# Designing a minibinder against a hemerythrin-like domain

The target is a hemerythrin-like domain-containing protein from a Bacteroidota bacterium. Its binding site is a mostly helical surface where aromatic and aliphatic side chains lie among charged ones.

Target sequence: MNTAISDPRTTFLLGAGLDVLHQESREWLETTSFWEDEMKFIDKLLHRSEPLNQDLKAHKEMMESLHHLHDDFLNQLIEDVIEQEQLLARLERKEKGLADWDYRELHGRLHRRMDIMRKDFRLFKKVLFGYVKSL

Starting minibinder, 91 residues: SEIVEEIRDMPREFIELIEEFFDDDDDDVDEDDLFAVFEALYEFDEAFLFQFHRAVRNGDEEALEELLGILERLIAKLESILEKRRERRER

Co-folded model of the target and the binder:
């Protein structure tokens, strides 16, 4: 591991080293794990607040949006981040037979998916807090 | 770094407190407390997931110290909500 020249900011600007990509994938594991826990608690919240509000349609739409984010995006993203972290860990250990993988392109695609999910979930939570506070 | 590892453990602590808030099926749900818990969760998420990883990547020890203080305050806020709930139930 080349820690002396692997300043994360400098490596990011000039192209990421393997160790920087691996650290980023571990950050993604932490992020997606916390999102999973947040979604579980938001689901409990929505079930408890049901029918005390006057807008059952909005409540149902919030539930459906949450389940869509979880089932159609987060679940697959978690699986793919796990696979990427494992690949990068093996590459960092210099395991043979992995030289032909374009792990940088795979990582870049995951980076974009993480950014999209972060934006969408943040927006969902903002809308949810407005909805809950208006009750 | 010790501060990094301390902060990395705080999401688990925070989640455990939230689980305690929601585990009581006979709970007398105060909507003001519910909103406060959600607000704390939102602030914790923003602080940890956005600021922590950036501070670690940049080696910004001052930002890490400020972040730790923020997260400790959020945990204390949630603990206060739980303690007030326990006091109401004892009466």
């Amino acid at each position: 591991m080349n820690t002396a020249i692997s300043d994360p900011r400098t490596t990011f600007l000039l192209g990421a080293g393997l160790d920087v990509l691996h650290q980023e994938s571990r950050e993604w594991l932490e992020t997606t794990s916390f999102w999973e826990d947040e979604m579980k608690f938001i689901d409990k919240l929505l079930h408890r607040s049901e029918p005390l509000n006057q807008d059952l349609k909005a409540h149902k739409e919030m539930m459906e949006s949450l389940h869509h984010l979880h089932d159609d995006f987060l679940n697959q993203l978690i699986e793919d981040v796990i696979e990427q972290e494992q690949l990068l860990a093996r590459l960092e250990r210099k395991e043979k037979g992995l030289a032909d993988w374009d792990y940088r392109e795979l990582h870049g695609r995951l980076h974009r998916r993480m950014d999209i999910m972060r934006k969408d979930f943040r927006l969902f939570k903002k809308v949810l807090f407005g909805y809950v506070k208006s009750l | 770094s010790e501060i990094v590892e301390e902060i990395r453990d705080m999401p688990r602590e925070f989640i455990e407190l939230i689980e305690e808030f929601f585990d009581d099926d006979d709970d007398d749900v105060d909507e003001d407390d519910l909103f406060a818990v959600f607000e704390a969760l939102y602030e914790f998420d923003e602080a940890f997931l956005f600021q922590f990883h950036r501070a670690v990547r940049n080696g910004d020890e001052e930002a890490l110290e400020e972040l730790l203080g923020i997260l400790e305050r959020l945990i204390a806020k949630l603990e206060s909500i739980l303690e007030k709930r326990r006091e109401r139930r004892e009466r």

All structures and binding effects here are model predictions, and experiments might show something different. Each variant makes substitutions in the binder and is compared with the baseline, the best design up to that point.

## 1. Arginine 57 to methionine

Arg57, in the binder's second helix, forms a salt bridge with the target's Glu27. With methionine in its place, predicted affinity falls, and the starting design remains the baseline. Met57 finds no lasting partner, and the hydrogen bond from binder His53 to target Glu30 also disappears, which suggests that this end of the interface loosens.

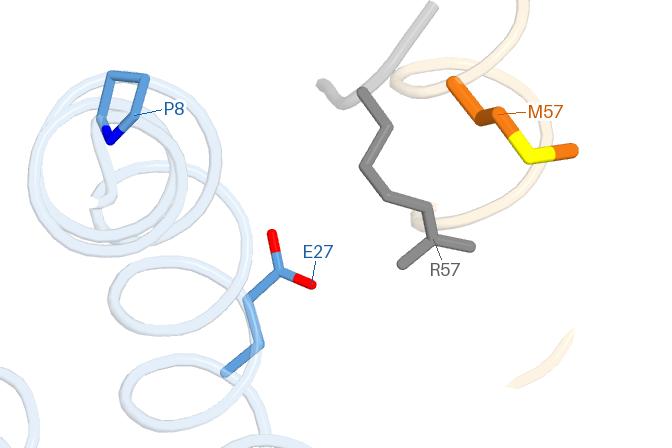
Arginine 57 to methionine near target Pro8 and Glu27, with the old side chain gray, the new one orange and target residues blue. These views use one predicted model apiece and draw its polar contacts as dashes; the text goes by what most predictions agree on, which may be fewer bonds.

## 2. Isoleucine 15 to phenylalanine

In the first helix, Ile15 lies against the target's Phe34, Asp37 and Phe41. The phenylalanine variant is predicted to bind more tightly and becomes the baseline. Its ring touches target Phe34, Asp37 and Glu38, while binder Phe48 now reaches Phe34 and binder Arg57 rests against Glu27. The larger side chain probably completes an aromatic cluster around Phe34.

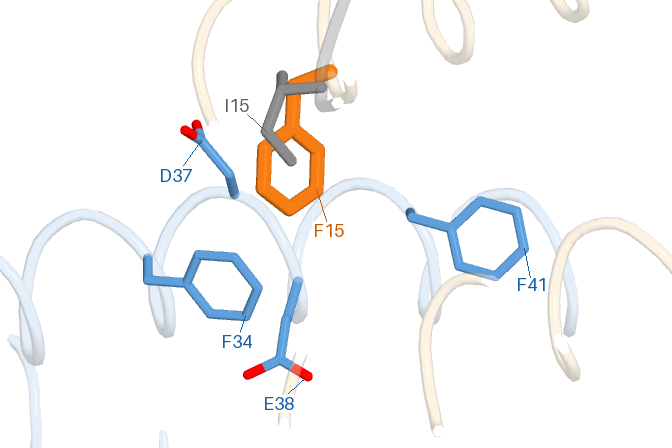
Isoleucine 15 to phenylalanine beside target Phe34, Asp37, Glu38 and Phe41.

## 3. Phenylalanine 22 to alanine and tyrosine 42 to glutamine

Phe22 in the first helix contacts the target's Phe41, Lys44 and Arg48, while Tyr42 in the second only grazes its Lys125. Predicted affinity rises, and both substitutions join the baseline.

Ala22 keeps the contacts with Phe41 and Lys44, Gln42 lies along Lys125 and hydrogen-bonds to it, and binder Asp23 gains a salt bridge to Lys44. Polar partners may suit these lysines better than bulky rings do, though neither substitution can be credited alone.

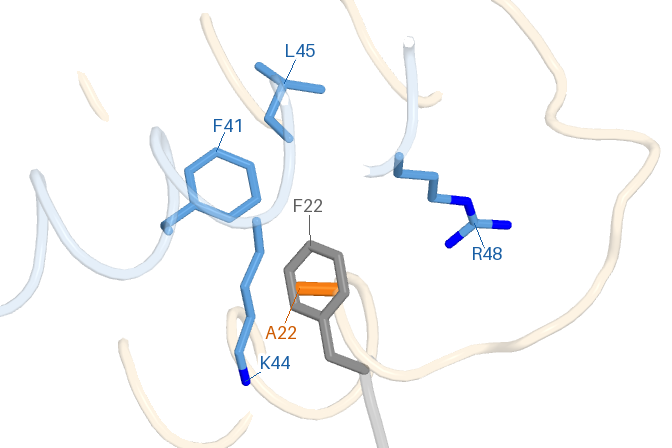
Phenylalanine 22 to alanine near target Phe41, Lys44, Leu45 and Arg48.

## 4. Proline 11 to phenylalanine and phenylalanine 38 to tryptophan

Pro11 in the first helix rests on target Phe34, and Phe38 in the second sits among target Phe41, Leu128 and Phe129. This variant is inferior by the score and is dropped. Trp38 adds target Leu45 to those contacts, but Phe11 has no consistent partner, and the binder loses touches on Phe129, Val132 and Leu135. Either substitution could be responsible.

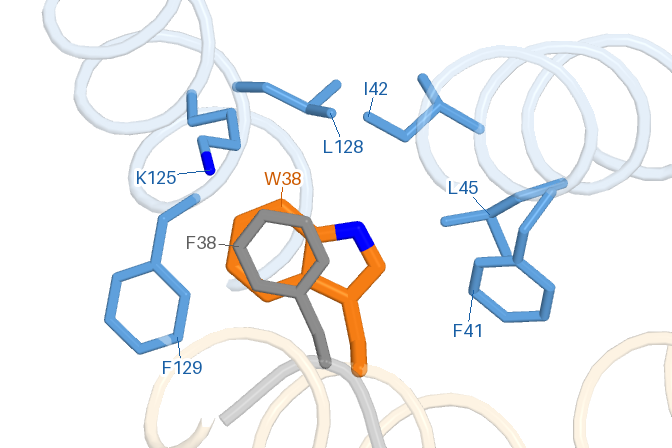
Phenylalanine 38 to tryptophan among target Phe41, Leu45, Leu128 and Phe129.

## 5. Histidine 53 to leucine

His53, in the second helix, leans on the target's Glu27 and hydrogen-bonds to its Glu30. Predicted affinity falls sharply with leucine, so the baseline stands. Leu53 makes no stable contact and the binder shifts, losing the links from its Arg8 to Glu30 and from its Pro11 to target Phe34. A side chain unable to hydrogen-bond seems poorly suited to this acidic patch.

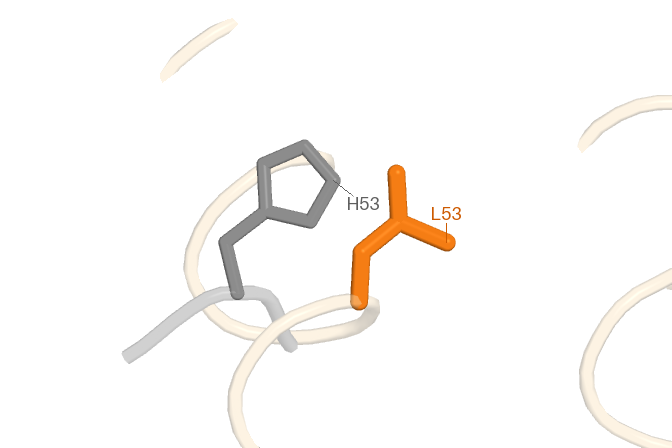
Histidine 53 to leucine, with the old binder overlaid on the new pose and no target residue near enough to draw.

## 6. Phenylalanine 38 to tryptophan

Phe38, which contacts target Phe41, Leu128 and Phe129, is now replaced on its own. Predicted affinity is essentially unchanged, and phenylalanine stays. Trp38 leaves Phe41 but reaches target Ile42, Leu45, Leu46 and Val132 and hydrogen-bonds to Ser49. Losses nearby, such as binder Leu34 parting from Leu45, may offset these gains. The result points to the Pro11 substitution as the likelier liability in variant 4.

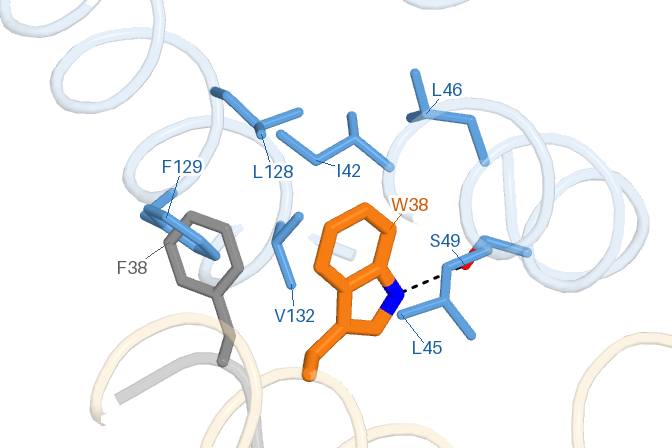
Phenylalanine 38 to tryptophan with target Ile42, Leu45, Leu46, Ser49, Leu128, Phe129 and Val132.

## 7. Aspartate 45 to leucine and phenylalanine 48 to leucine

Both of these second-helix residues touch target Phe34. Asp45 also forms a salt bridge with the target's Lys125, despite lying near the like-charged Glu38. The pair is expected to reduce affinity greatly and is not kept. The variant cannot be placed reliably on the target, so its contacts are unknown. Losing the salt bridge, the aromatic ring or both could be the cause.

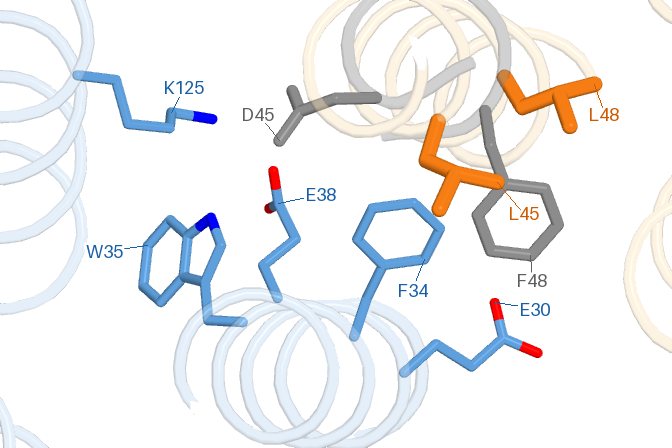
Aspartate 45 to leucine and phenylalanine 48 to leucine, overlaid on the earlier pose near target Phe34, Glu38 and Lys125.

## 8. Glutamate 39 to methionine

Glu39, in the second helix, lies against the target's Phe129. The methionine variant is predicted to bind more weakly and is set aside. Met39 still touches Phe129, while binder Glu31 and Leu34 lose target Leu135 and Val132 and the first helix rearranges its contacts with Phe41. These changes offer no clear explanation.

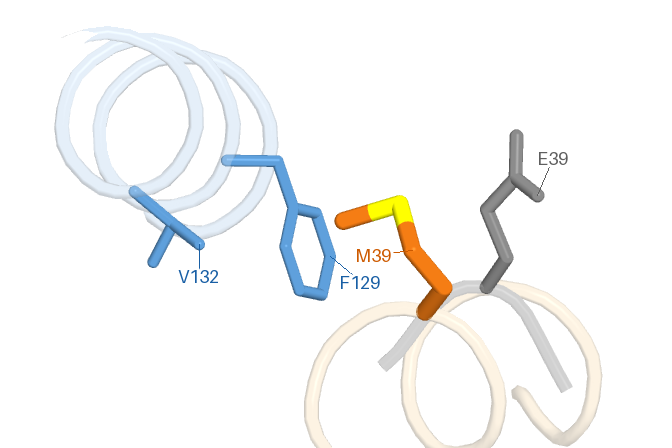
Glutamate 39 to methionine beside target Phe129 and Val132.

## 9. Aspartate 26 to tryptophan and phenylalanine 44 to lysine

Asp26, in the loop after the first helix, makes a backbone hydrogen bond with target Arg48. Phe44, in the second helix, contacts target Phe34. By the score this variant is far inferior, and the baseline holds. No dependable binding arrangement emerges. Lysine may disrupt the aromatic cluster, or tryptophan may distort the acidic loop, but the effects cannot be separated.

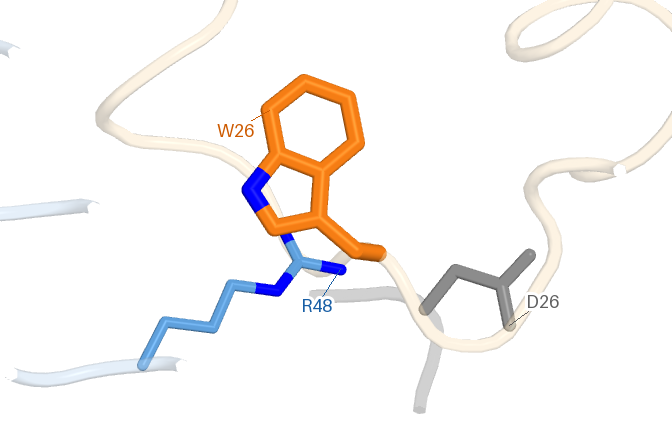
Aspartate 26 to tryptophan, overlaid on the earlier pose near target Arg48.

## 10. Isoleucine 18 to tyrosine and phenylalanine 35 to methionine

Ile18 in the first helix touches target Phe41, and Phe35 in the second lies against target Phe129 and Lys133. Predicted affinity falls, so neither substitution is retained. Both new residues keep those partners, and Met35 adds target Val132. The contacts alone do not account for the decline.

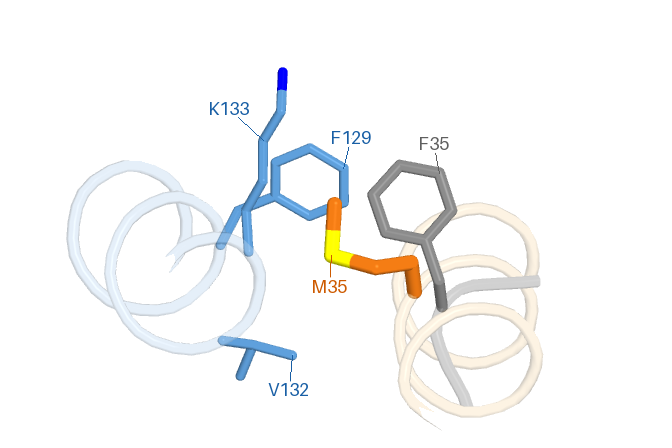
Phenylalanine 35 to methionine near target Phe129, Val132 and Lys133.

## 11. Valine 37 to isoleucine

Val37, in the second helix, is another neighbor of the target's Phe41. The isoleucine variant is predicted to bind about as tightly as the baseline, which is kept. Ile37 makes the same contact, while binder Glu39 slips off target Phe129. There seems to be room for an extra methyl group but little use for it.

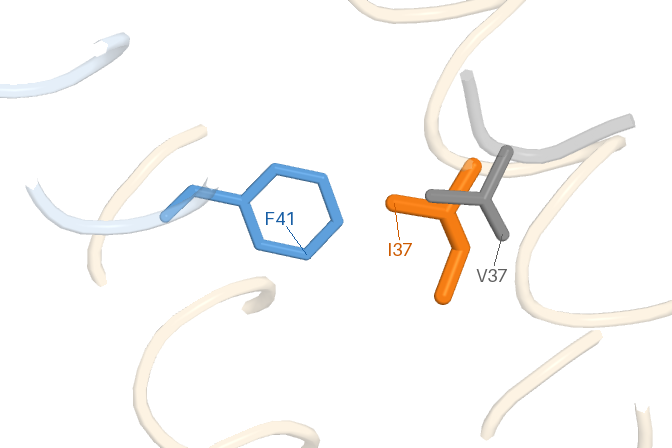
Valine 37 to isoleucine next to target Phe41.

## 12. Glutamate 19 to leucine

Glu19, in the first helix, just brushes the target's Lys44. Leucine is expected to leave affinity about level and is not adopted. It lies against target Lys40, Phe41 and Lys44, so the added nonpolar contact may simply balance the loss of a negative charge near lysines.

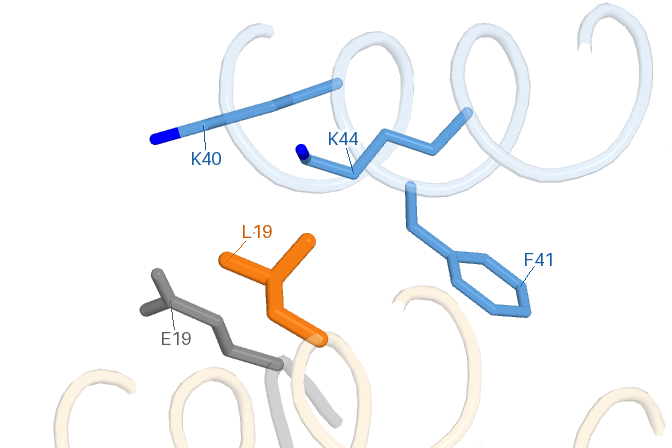
Glutamate 19 to leucine beside target Lys40, Phe41 and Lys44.

## 13. Alanine 22 to tryptophan and histidine 53 to lysine

Ala22 touches target Phe41 and Lys44, while His53 engages target Glu27 and Glu30. This variant is predicted to bind much more weakly and is discarded.

Trp22 keeps the alanine's partners. Lys53 forms a salt bridge with Glu30, but binder Arg8 loses its own bridge to that residue, and binder Pro11 leaves target Phe34. Variant 5 shows the same losses, which casts suspicion on replacing the histidine, although the bulky tryptophan may contribute.

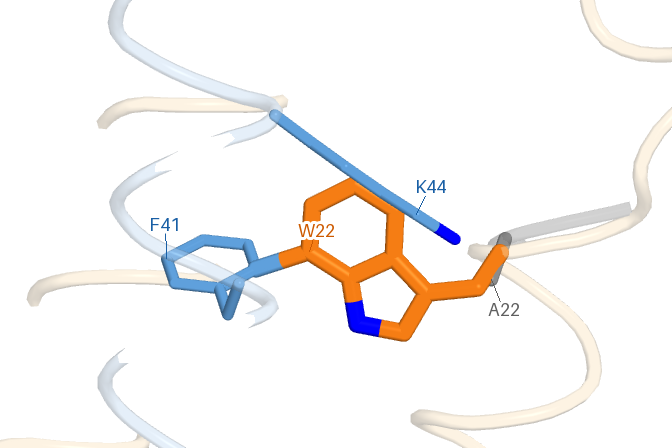
Alanine 22 to tryptophan near target Phe41 and Lys44, with the old binder overlaid on the new pose.

## 14. Glutamate 31 to aspartate and arginine 57 to glutamate

At one end of the second helix Glu31 touches target Leu135, and at the other Arg57 lies against target Glu27 in a salt bridge. Predicted affinity hardly moves, and the baseline is unchanged.

Asp31 only skims Leu135, and Glu57 stays against Glu27 despite their like charges. The salt bridge therefore looks dispensable in this setting. The decline with methionine in variant 1 may owe more to losing contact altogether, along with the His53 hydrogen bond.

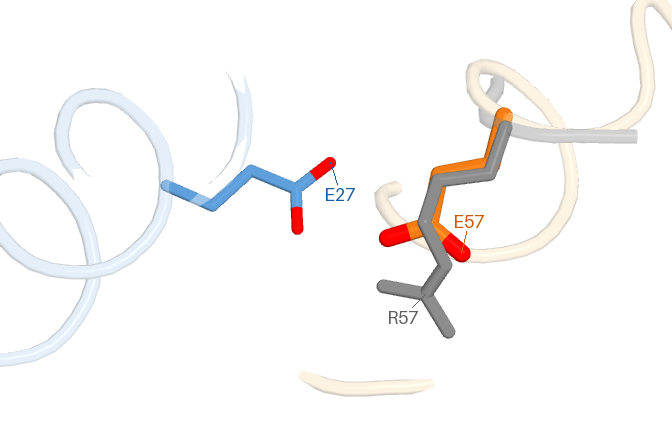
Arginine 57 to glutamate beside target Glu27.

## 15. Glutamate 46 to valine and histidine 53 to tyrosine

Glu46, in the second helix, has no regular target partner, whereas His53 meets the target's Glu27 and Glu30. Together the substitutions are expected to reduce affinity steeply, and both are dropped. Val46 reaches target Thr31 and Phe34, but Tyr53 makes no lasting contact and the binder shifts. Its Arg8 and Pro11 again lose their partners, implicating position 53 without isolating it.

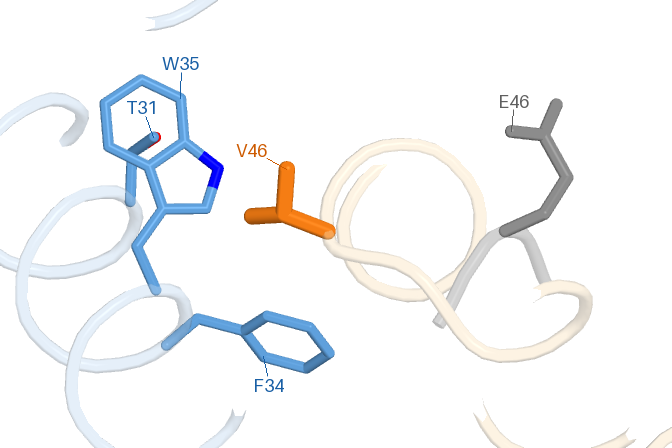
Glutamate 46 to valine near target Thr31, Phe34 and Trp35, with the old binder overlaid on the new pose.

## 16. Leucine 49 to tyrosine

Leu49, in the second helix, fits against the target's Thr31 and Phe34. Tyrosine brings a large fall in predicted affinity, so leucine stays. Tyr49 touches the same residues, but binder Phe48 loses Phe34 and binder Glu39 loses target Phe129. The bigger ring probably crowds the site and displaces its neighbor.

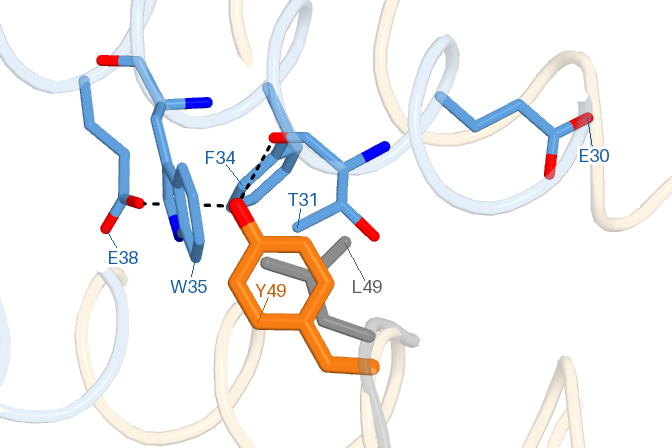
Leucine 49 to tyrosine among target Glu30, Thr31, Phe34, Trp35 and Glu38.

## 17. Alanine 22 to leucine

Ala22 sits against target Phe41 and Lys44. The leucine variant is on a par with the baseline by the score, and alanine is retained. Leu22 keeps those contacts and adds a backbone hydrogen bond with target Arg48, while the binder's second helix loses touches on Val132 and Leu135. This position apparently tolerates a medium-sized side chain without profiting from it.

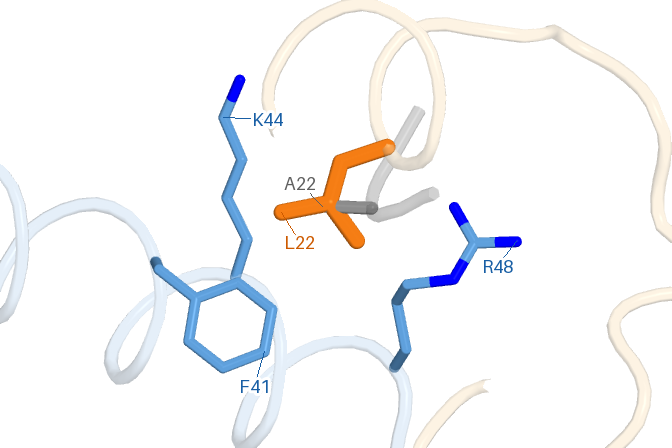
Alanine 22 to leucine near target Phe41, Lys44 and Arg48.

## 18. Leucine 49 to histidine

Leu49 contacts target Thr31 and Phe34. With histidine here, the binder is predicted to bind more weakly, and the baseline stands. His49 preserves those contacts and binder Phe50 reaches target Arg118, but binder Phe48 again parts from Phe34. As with tyrosine, a flat ring bearing polar atoms seems to fit less well than leucine.

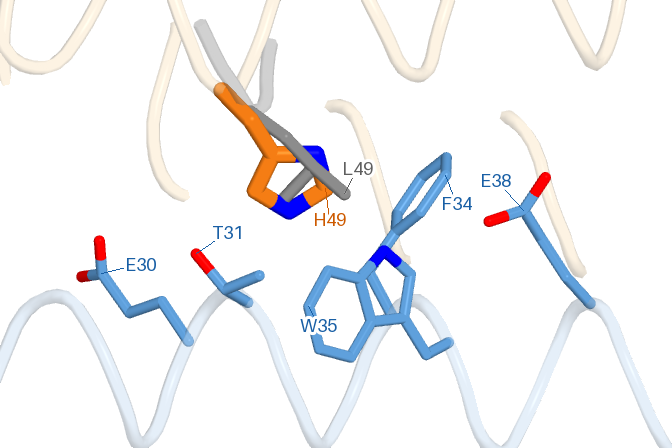
Leucine 49 to histidine among target Glu30, Thr31, Phe34, Trp35 and Glu38.

## The best design and what the target favors

The best design is variant 3, which carries isoleucine 15 to phenylalanine, phenylalanine 22 to alanine and tyrosine 42 to glutamine. It is far superior to the starting design by the score, and its interface is predicted with confidence.

Final sequence: SEIVEEIRDMPREFFELIEEFADDDDDDVDEDDLFAVFEALQEFDEAFLFQFHRAVRNGDEEALEELLGILERLIAKLESILEKRRERRER

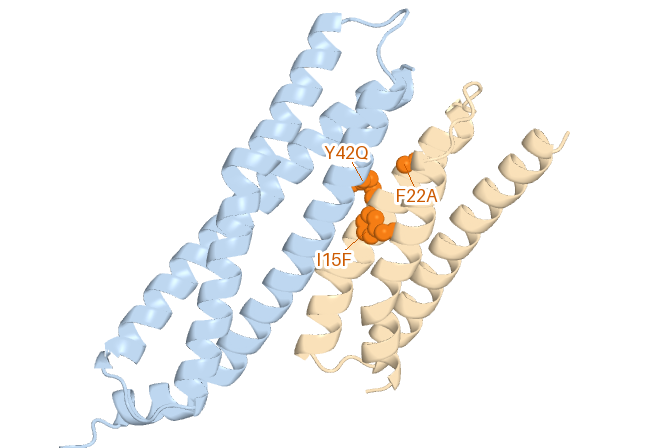
The final complex, with the target pale blue, the binder pale orange and the side chains that differ from the start as orange spheres.

The predictions favor a close-fitting nonpolar cluster around the target's Phe34, built from binder Pro11, Phe15, Phe44, Phe48 and Leu49. A ring suits position 15, while compact side chains appear better at 11 and 49. Binder Ile18, Leu34, Phe35, Val37, Phe38 and Leu41 cover the patch formed by target Phe41, Leu45, Leu128, Phe129 and Val132. Enlarging residue 37 or 38 brings no predicted gain.

At the charged edges, the models favor His53 and Arg8 facing target Glu30, Gln42 and Asp45 facing Lys125, and Asp23 beside Lys44, with alanine or leucine at 22. Positions 19, 31 and 57 look more forgiving, although methionine at 57 fares poorly.

The changes to avoid are replacing His53, putting tyrosine or histidine at 49, and the paired substitutions that strip Phe44 or Phe48 from the cluster. Extra hydrophobic contact at the edges, as at 19 and 39, is not enough to raise predicted affinity.